A lysine on a loop of the target, a bacterial YcfA family protein, is met by both CDR2 and CDR3 of the starting nanobody, which contact its side chain and its backbone. Every structure here is a prediction, and each verdict on binding is computed from the modeled interface rather than measured.

Target sequence: MPRRKDDIEQGLRRKGFKQREGDHHYFIYWNLNGEKTAVFTKTSHTPKMRDIPDNLLGLMARQCRLNKADFLNLVDCPLSREEFERRLAQT

Starting nanobody: QVQLQESGGGLVQPGGSLRLSCAASGLTVSNYVMGWFRQAPGKEREFVAMIGPDGGLTDYADSVKGRFTISRDNGKNTVYLQMDSLKPEDTAVYYCAATRTILGGVYGLKSYGSWGQGTQVTVSS

Backbone model:
Amino acid sequence: MPRRKDDIEQGLRRKGFKQREGDHHYFIYWNLNGEKTAVFTKTSHTPKMRDIPDNLLGLMARQCRLNKADFLNLVDCPLSREEFERRLAQT
Amino acid sequence: QVQLQESGGGLVQPGGSLRLSCAASGLTVSNYVMGWFRQAPGKEREFVAMIGPDGGLTDYADSVKGRFTISRDNGKNTVYLQMDSLKPEDTAVYYCAATRTILGGVYGLKSYGSWGQGTQVTVSS
């Protein structure tokens, strides 16, 4: 199911990802200690892509080391930053 | 036994170029966060560049951005630092470092559990 790009990006920012300029919008995770990490994902620059296709949502999730359902829970709020970090520490 | 071995340092004129290599054993560089750090005489070791697992994220200290490029050759299990437009301020011992942890701070020395012995880079006319 496609999702609105703005909603995904806002969810990422809410969960500790900070945007960096590049050939894409890079979202880099800053951990609960305030440190920049190697965890990231990215979205397209192009304004005409208002929705992120389901296959690209899967790619974004993999970059965050999550399955798609957990990634969507992260950006949609139910999965907290603390739980996100706990899950990544287990992998 | 993880070992990181730097090579490629030397004496170079300002404006010149060097490519540093970090050959790894006991780890697979594509699965690690790999970093380059440097230490000038009388100064603290500082972050230069990092490359994340699977070639995902690269980042650089502001002082080297646009001049240095980190890369990885998975077939040779080696990380490189291409240094262009070298300046006297780049004179330092350069260290390769590795960590398995993607959640740690990538700019911080403490996140990296494995270190090379260093290779000297001297930029002098």

Residues are numbered sequentially along each chain, without an antibody numbering scheme. The lysine is target K36. Binder D59 forms salt bridges with it and with target R20, while binder L57 rests on the strand residues I28 and F40. In CDR3, binder I102 and V106 hydrogen-bond to the backbone of the target's K36–A38 stretch, and L103 reaches toward a target helix. Each variant makes its replacements in the template, the best design so far.

## Variant 1: T58Q/D59Q

T58Q/D59Q, in CDR2, is probably a neutral change for predicted binding. Position 58 keeps its backbone hydrogen bond to target R20. Q59 gives up the salt bridges but hydrogen-bonds to target K36 and the T37 backbone, and lies against I28. These contacts may compensate for the lost charge. The template stays.

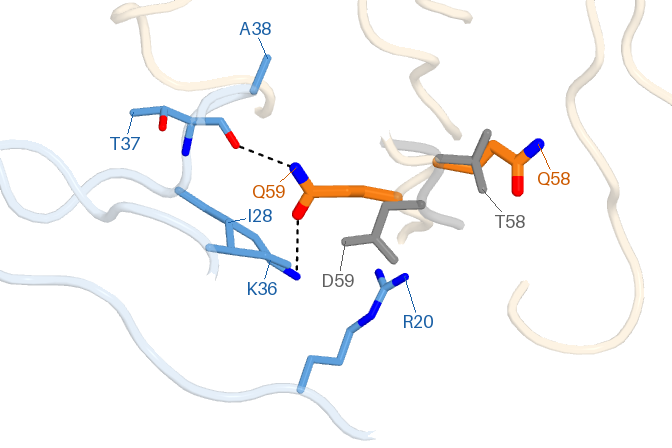
T58Q/D59Q near target R20, I28, K36, T37 and A38, with old side chains in gray, new ones in orange and target residues in blue. Only one of the repeated predictions is pictured each time, with dashes for its possible hydrogen bonds; the text counts only contacts that most of the models share.

## Variant 2: D59E

Carrying D59E, the binder is predicted to hold the target about as well as the template does. The longer acid preserves the salt bridges to target R20 and K36, whose flexible side chains can presumably adjust to it. D59 is retained.

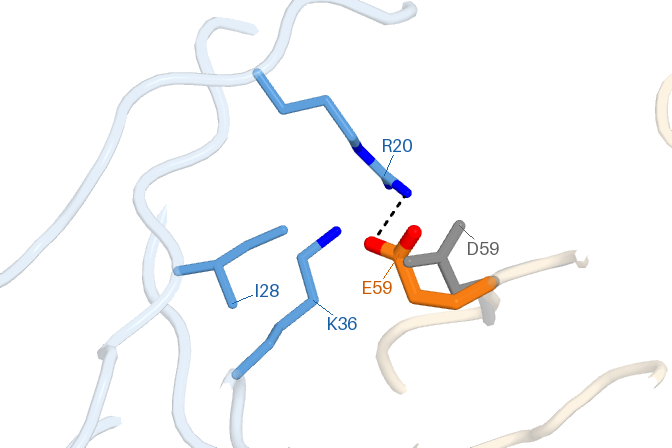
D59E beside target R20, I28 and K36.

## Variant 3: V106I

In this binder, V106I in CDR3 boosts predicted binding. Like valine, isoleucine makes a backbone-to-backbone hydrogen bond with target K36 and covers T37 and A38, but it also packs against K36. The extra methylene probably buries more of the loop without disturbing the backbone pairing. This variant becomes the template.

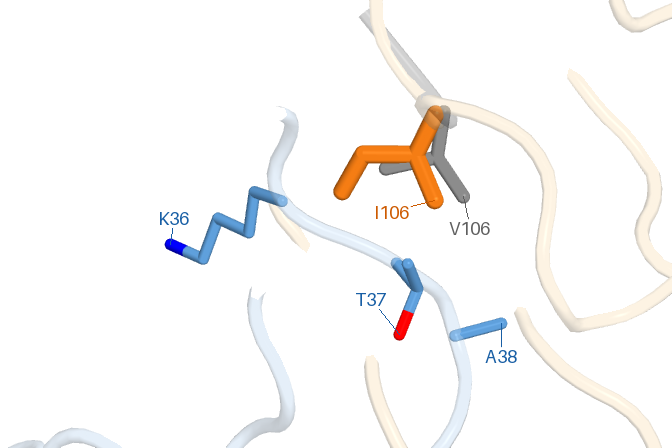
V106I beside target K36, T37 and A38.

## Variant 4: L103V/G105K

L103V/G105K, in CDR3, is a computed regression from the template. V103 keeps the backbone hydrogen bond to target N31 and the contacts with helix residues E85 and L88, but exchanges Y29 for A89. K105 lies against target E35, which the glycine only grazed, and binder Y107 loses touch with K36. A side chain at 105 may disturb the CDR3 turn, though the two replacements cannot be separated. Neither is kept.

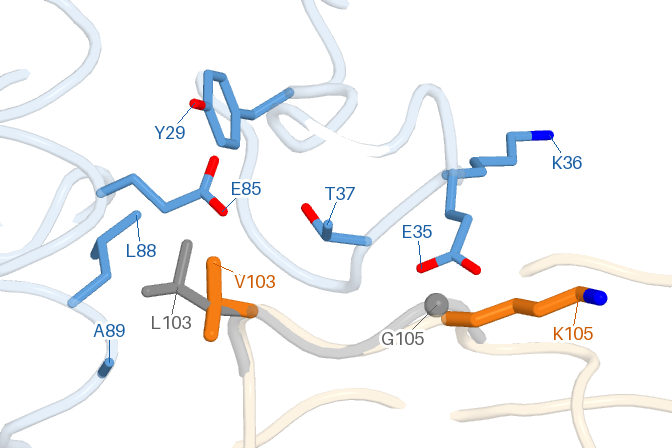
L103V/G105K among target Y29, E35, K36, T37, E85, L88 and A89.

## Variant 5: P53E/L103R

With P53E/L103R in place, the modeled binder plausibly binds worse. E53, in CDR2, gains a salt bridge to target R65. R103, however, loses the leucine's contacts with target Y29 and L88, touching E85 and A89 instead, and the backbone hydrogen bond between binder I102 and target A38 disappears. Arginine may fit poorly here, or losing the proline may unsettle CDR2. The template is unchanged.

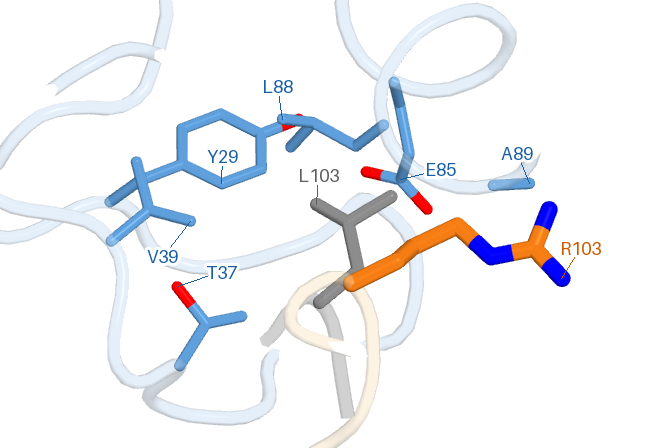
L103R among target Y29, T37, V39, E85, L88 and A89.

## Variant 6: Y107R

The modeled complex suggests that Y107R, in CDR3, leaves binding about the same. The tyrosine leans on target K36, whereas the arginine brings a like charge close to it. Tolerance of this unfavorable pairing suggests a peripheral position that contributes little. Y107 remains.

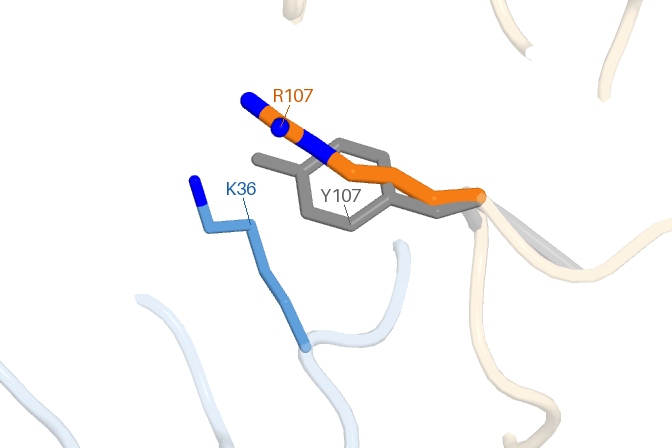
Y107R beside target K36.

## Variant 7: G104L

G104L, in CDR3, is probably neutral for predicted binding. The glycine only skims target N31, K36, T37 and A38, and leucine does no more with the first three. The added hydrophobic bulk apparently finds no pocket to fill, and it is not adopted.

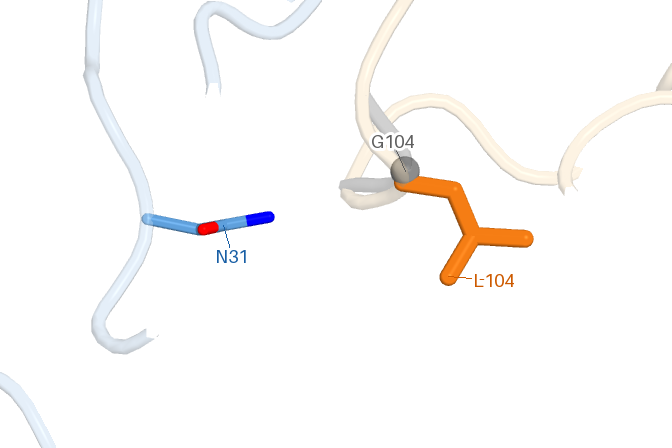
G104L beside target N31.

## Variant 8: D59L/K110L

Carrying D59L/K110L, the binder forms a far weaker predicted interaction than the template. L59 packs against target R20, I28 and K36 but cannot replace the salt bridge to K36. Binder K110, in CDR3, only brushes target E35, and L110 makes no lasting contact. The likelier cause is a nonpolar group at 59 that leaves the target's lysine without a polar partner, although K110L may contribute. Both are dropped.

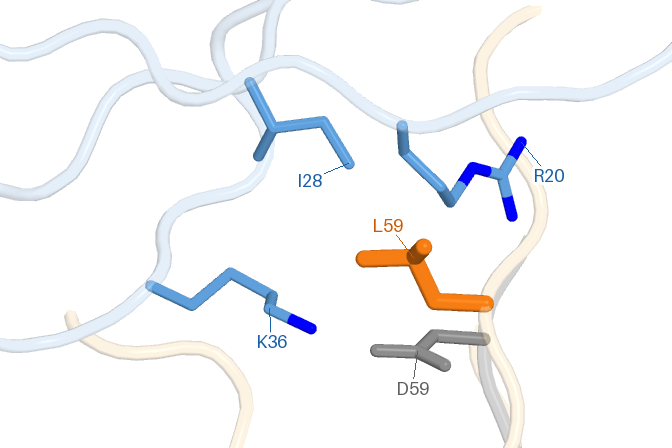
D59L beside target R20, I28 and K36.

## Variant 9: G56S/D59T

G56S/D59T, in CDR2, reduces predicted binding. Serine at 56 grazes target F40 much as glycine does. T59 loses the salt bridge and hardly reaches target R20 or K36. Taken with the other replacements at 59, this suggests that the side chain must both be polar and reach K36, though G56S is not tested alone. The template stands.

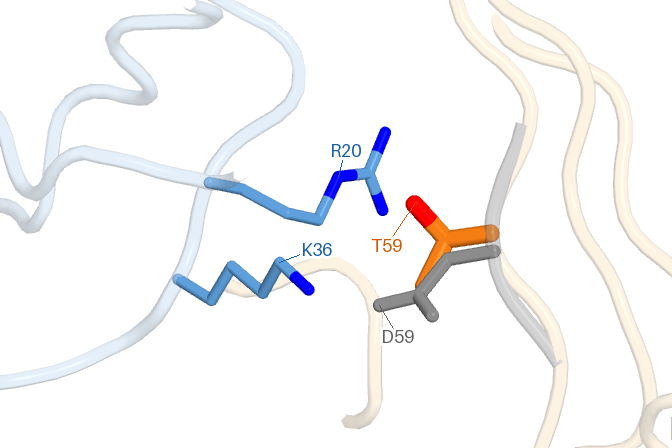
D59T beside target R20 and K36.

## Variant 10: L57W/I102N

L57W/I102N is a large computed step back from the template. W57 keeps the leucine's contacts with target I28, A38 and F40 and spreads onto R20 and K36. N102 hydrogen-bonds to target R65 but loses the packing on V39 and the backbone bond to A38, while binder L103 leaves target Y29. The bulky ring may displace the binder, or asparagine may be a poor cover for nonpolar V39. Neither replacement is kept.

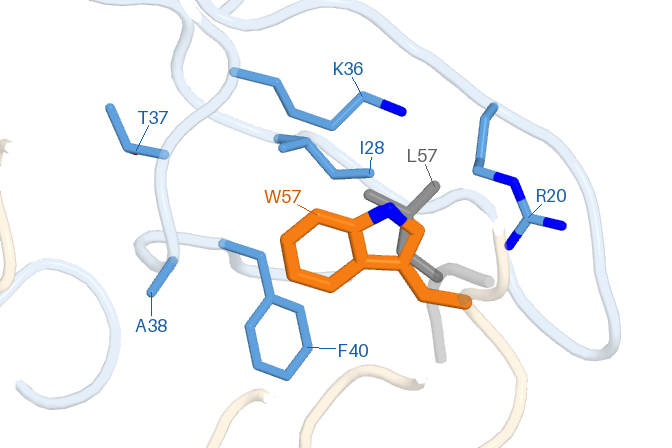
L57W near target R20, I28, K36, T37, A38 and F40, with the old binder laid onto the new pose.

## Variant 11: D54Y/Y107V

With D54Y/Y107V in place, the binder plausibly binds about the same in the model. Position 54, in CDR2, has no consistent target contact as either residue. V107 gives up the tyrosine's contact with target K36, again suggesting that this contact is dispensable. The template carries on.

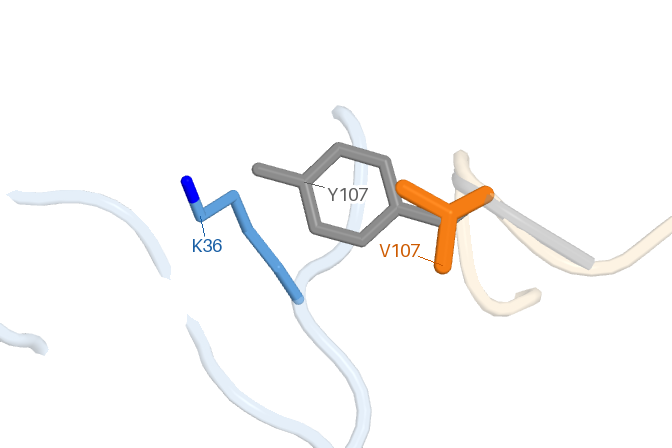
Y107V beside target K36.

## Variant 12: G56A/Y107R

Modeling suggests that G56A/Y107R does not appreciably change binding. The new methyl at 56 settles on target F40, as does binder D54, while R107 makes no steady contact. Since Y107R alone is neutral, the extra packing on F40 appears to add little. The pair is not retained.

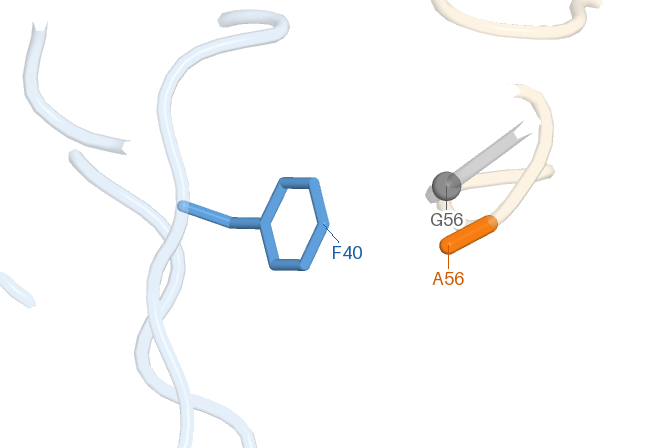
G56A beside target F40.

## Variant 13: G55D/L103E

G55D/L103E gives a probably better binder, according to the prediction. D55, in CDR2, only just touches target F40. E103 keeps the backbone hydrogen bond to target N31 and lies along E85, L88 and A89, losing Y29. Binder I102 also loses its backbone bond to target A38.

These contacts do not explain the gain, especially with an acid next to target E85. They do suggest that losing Y29 or the A38 bond is not enough to account for the earlier setbacks. Both replacements enter the template, in which binder D54 now forms a salt bridge with target R65.

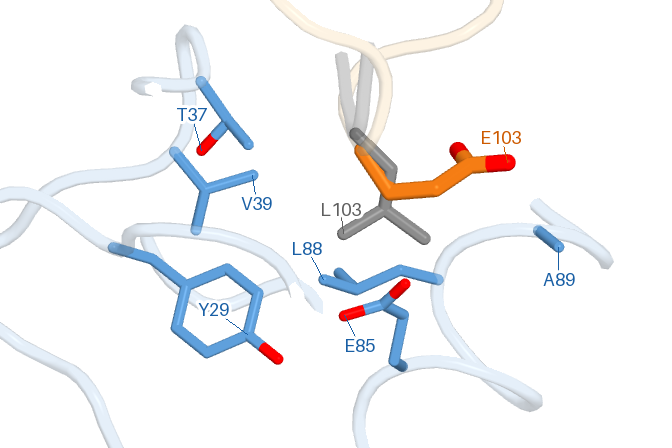
L103E among target Y29, T37, V39, E85, L88 and A89.

## Variant 14: D54S/G105R

Carrying D54S/G105R, the binder is expected to interact far more weakly than the template. S54 loses the salt bridge to target R65, which was absent when replacing D54 proved harmless. R105 lies against target E35, much as lysine did, and binder E103 loses contact with target E85. The missing bridge, a side chain at 105, or both could be responsible. The template is kept.

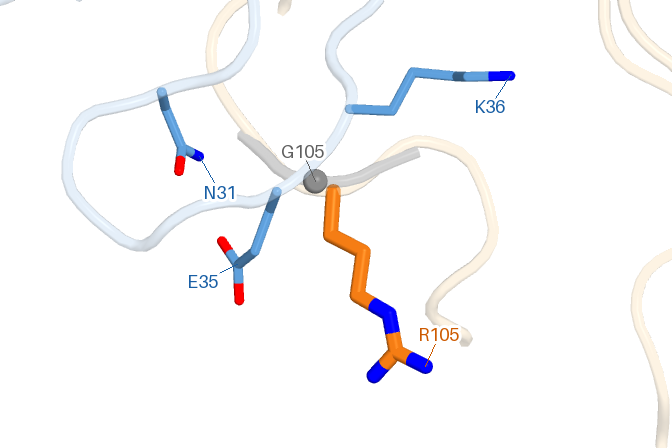
G105R beside target N31, E35 and K36.

## Variant 15: G104S

G104S leaves predicted binding essentially unaltered. Serine only brushes target N31, K36 and T37, and its hydroxyl finds no steady partner there. A small polar side chain thus seems as inconsequential as leucine, and glycine stays in the template.

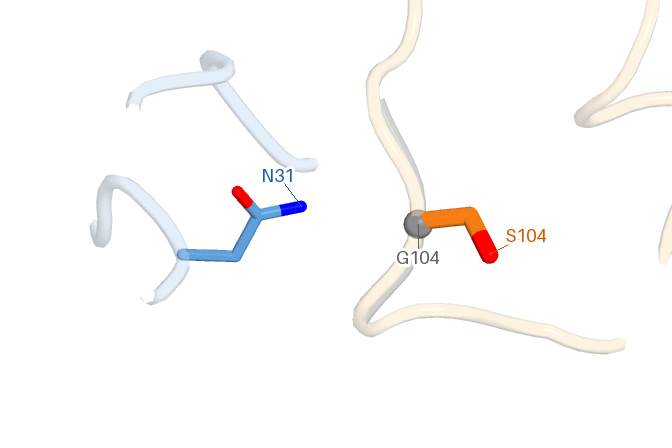
G104S beside target N31.

## Variant 16: T101R/G104M

T101R/G104M, in CDR3, is a computed improvement on the template. Position 101 has no stable target contact before or after, and M104 merely skims target N31, K36 and T37. Direct contacts do not account for the result. An effect on loop shape or overall charge is possible, but neither replacement can be credited alone. Both are carried forward.

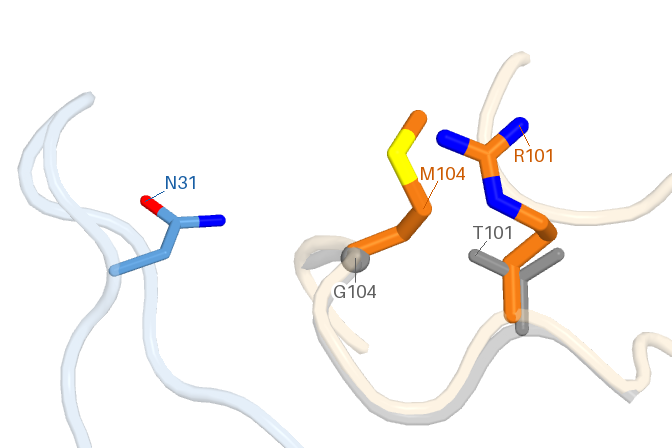
T101R/G104M with target N31.

## Variant 17: V33Y/G105W

With V33Y/G105W in place, the binder is predicted to bind far worse. The model cannot place it reliably on the target, so the new contacts are unknown. In the template, binder V33 in CDR1 sits on target A38, and G105 passes close to target N31, E35 and K36. Either spot may lack room for an aromatic ring. Neither replacement is adopted.

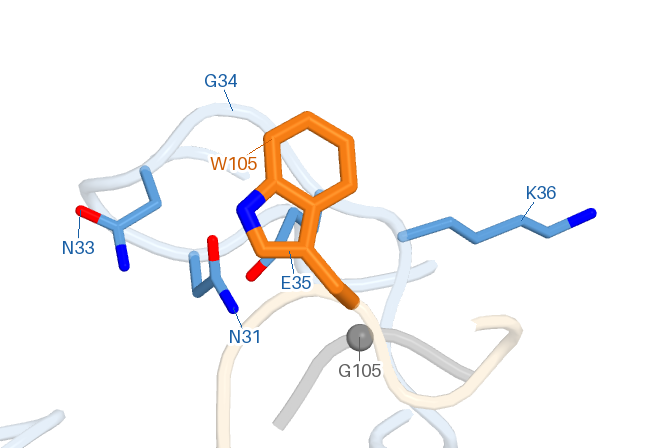
G105W near target N31, N33, G34, E35 and K36, with the variant laid onto the earlier design's pose.

## What the target wants

The best design is variant 16, which carries G55D/T101R/L103E/G104M/V106I. Its modeled interface is confident, and its predicted binding is far better than that of the starting nanobody.

Final sequence: QVQLQESGGGLVQPGGSLRLSCAASGLTVSNYVMGWFRQAPGKEREFVAMIGPDDGLTDYADSVKGRFTISRDNGKNTVYLQMDSLKPEDTAVYYCAATRRIEMGIYGLKSYGSWGQGTQVTVSS

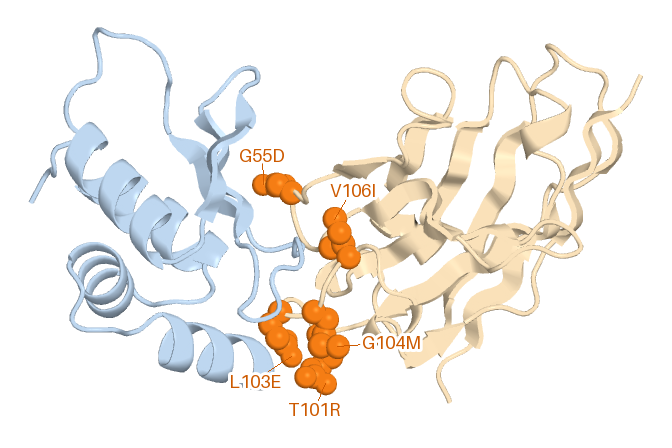
The final complex, with the target in pale blue, the binder in pale orange and the side chains that differ from the start as orange spheres.

The predictions favor a binder that engages the target's K36–A38 loop closely. Isoleucine at binder position 106 pairs with its backbone and covers its side chains, and is the only gain traced to a single replacement. Position 59 is best given a polar group that reaches target K36: aspartate, glutamate and, alongside T58Q, glutamine all serve.

Around these, the favored design keeps modest nonpolar side chains, with V33 and M50 on target A38, L57 on I28 and F40, and I102 on V39, R65 and L88. Binder D54 pairs with target R65. Position 103 bonds to target N31 through its backbone and lies along the helix, where glutamate does well in combination with D55. The R101/M104 pair is also favored, for reasons the contacts leave open, while 104 and 107 tolerate varied side chains.

The predictions argue against large residues in place of G105, leucine or threonine at 59, and the combinations L57W/I102N and P53E/L103R. All of these warnings rest on paired replacements, so the blame on any one residue remains an inference. Extra contacts alone are a poor guide, as several variants gain them and still lose predicted binding.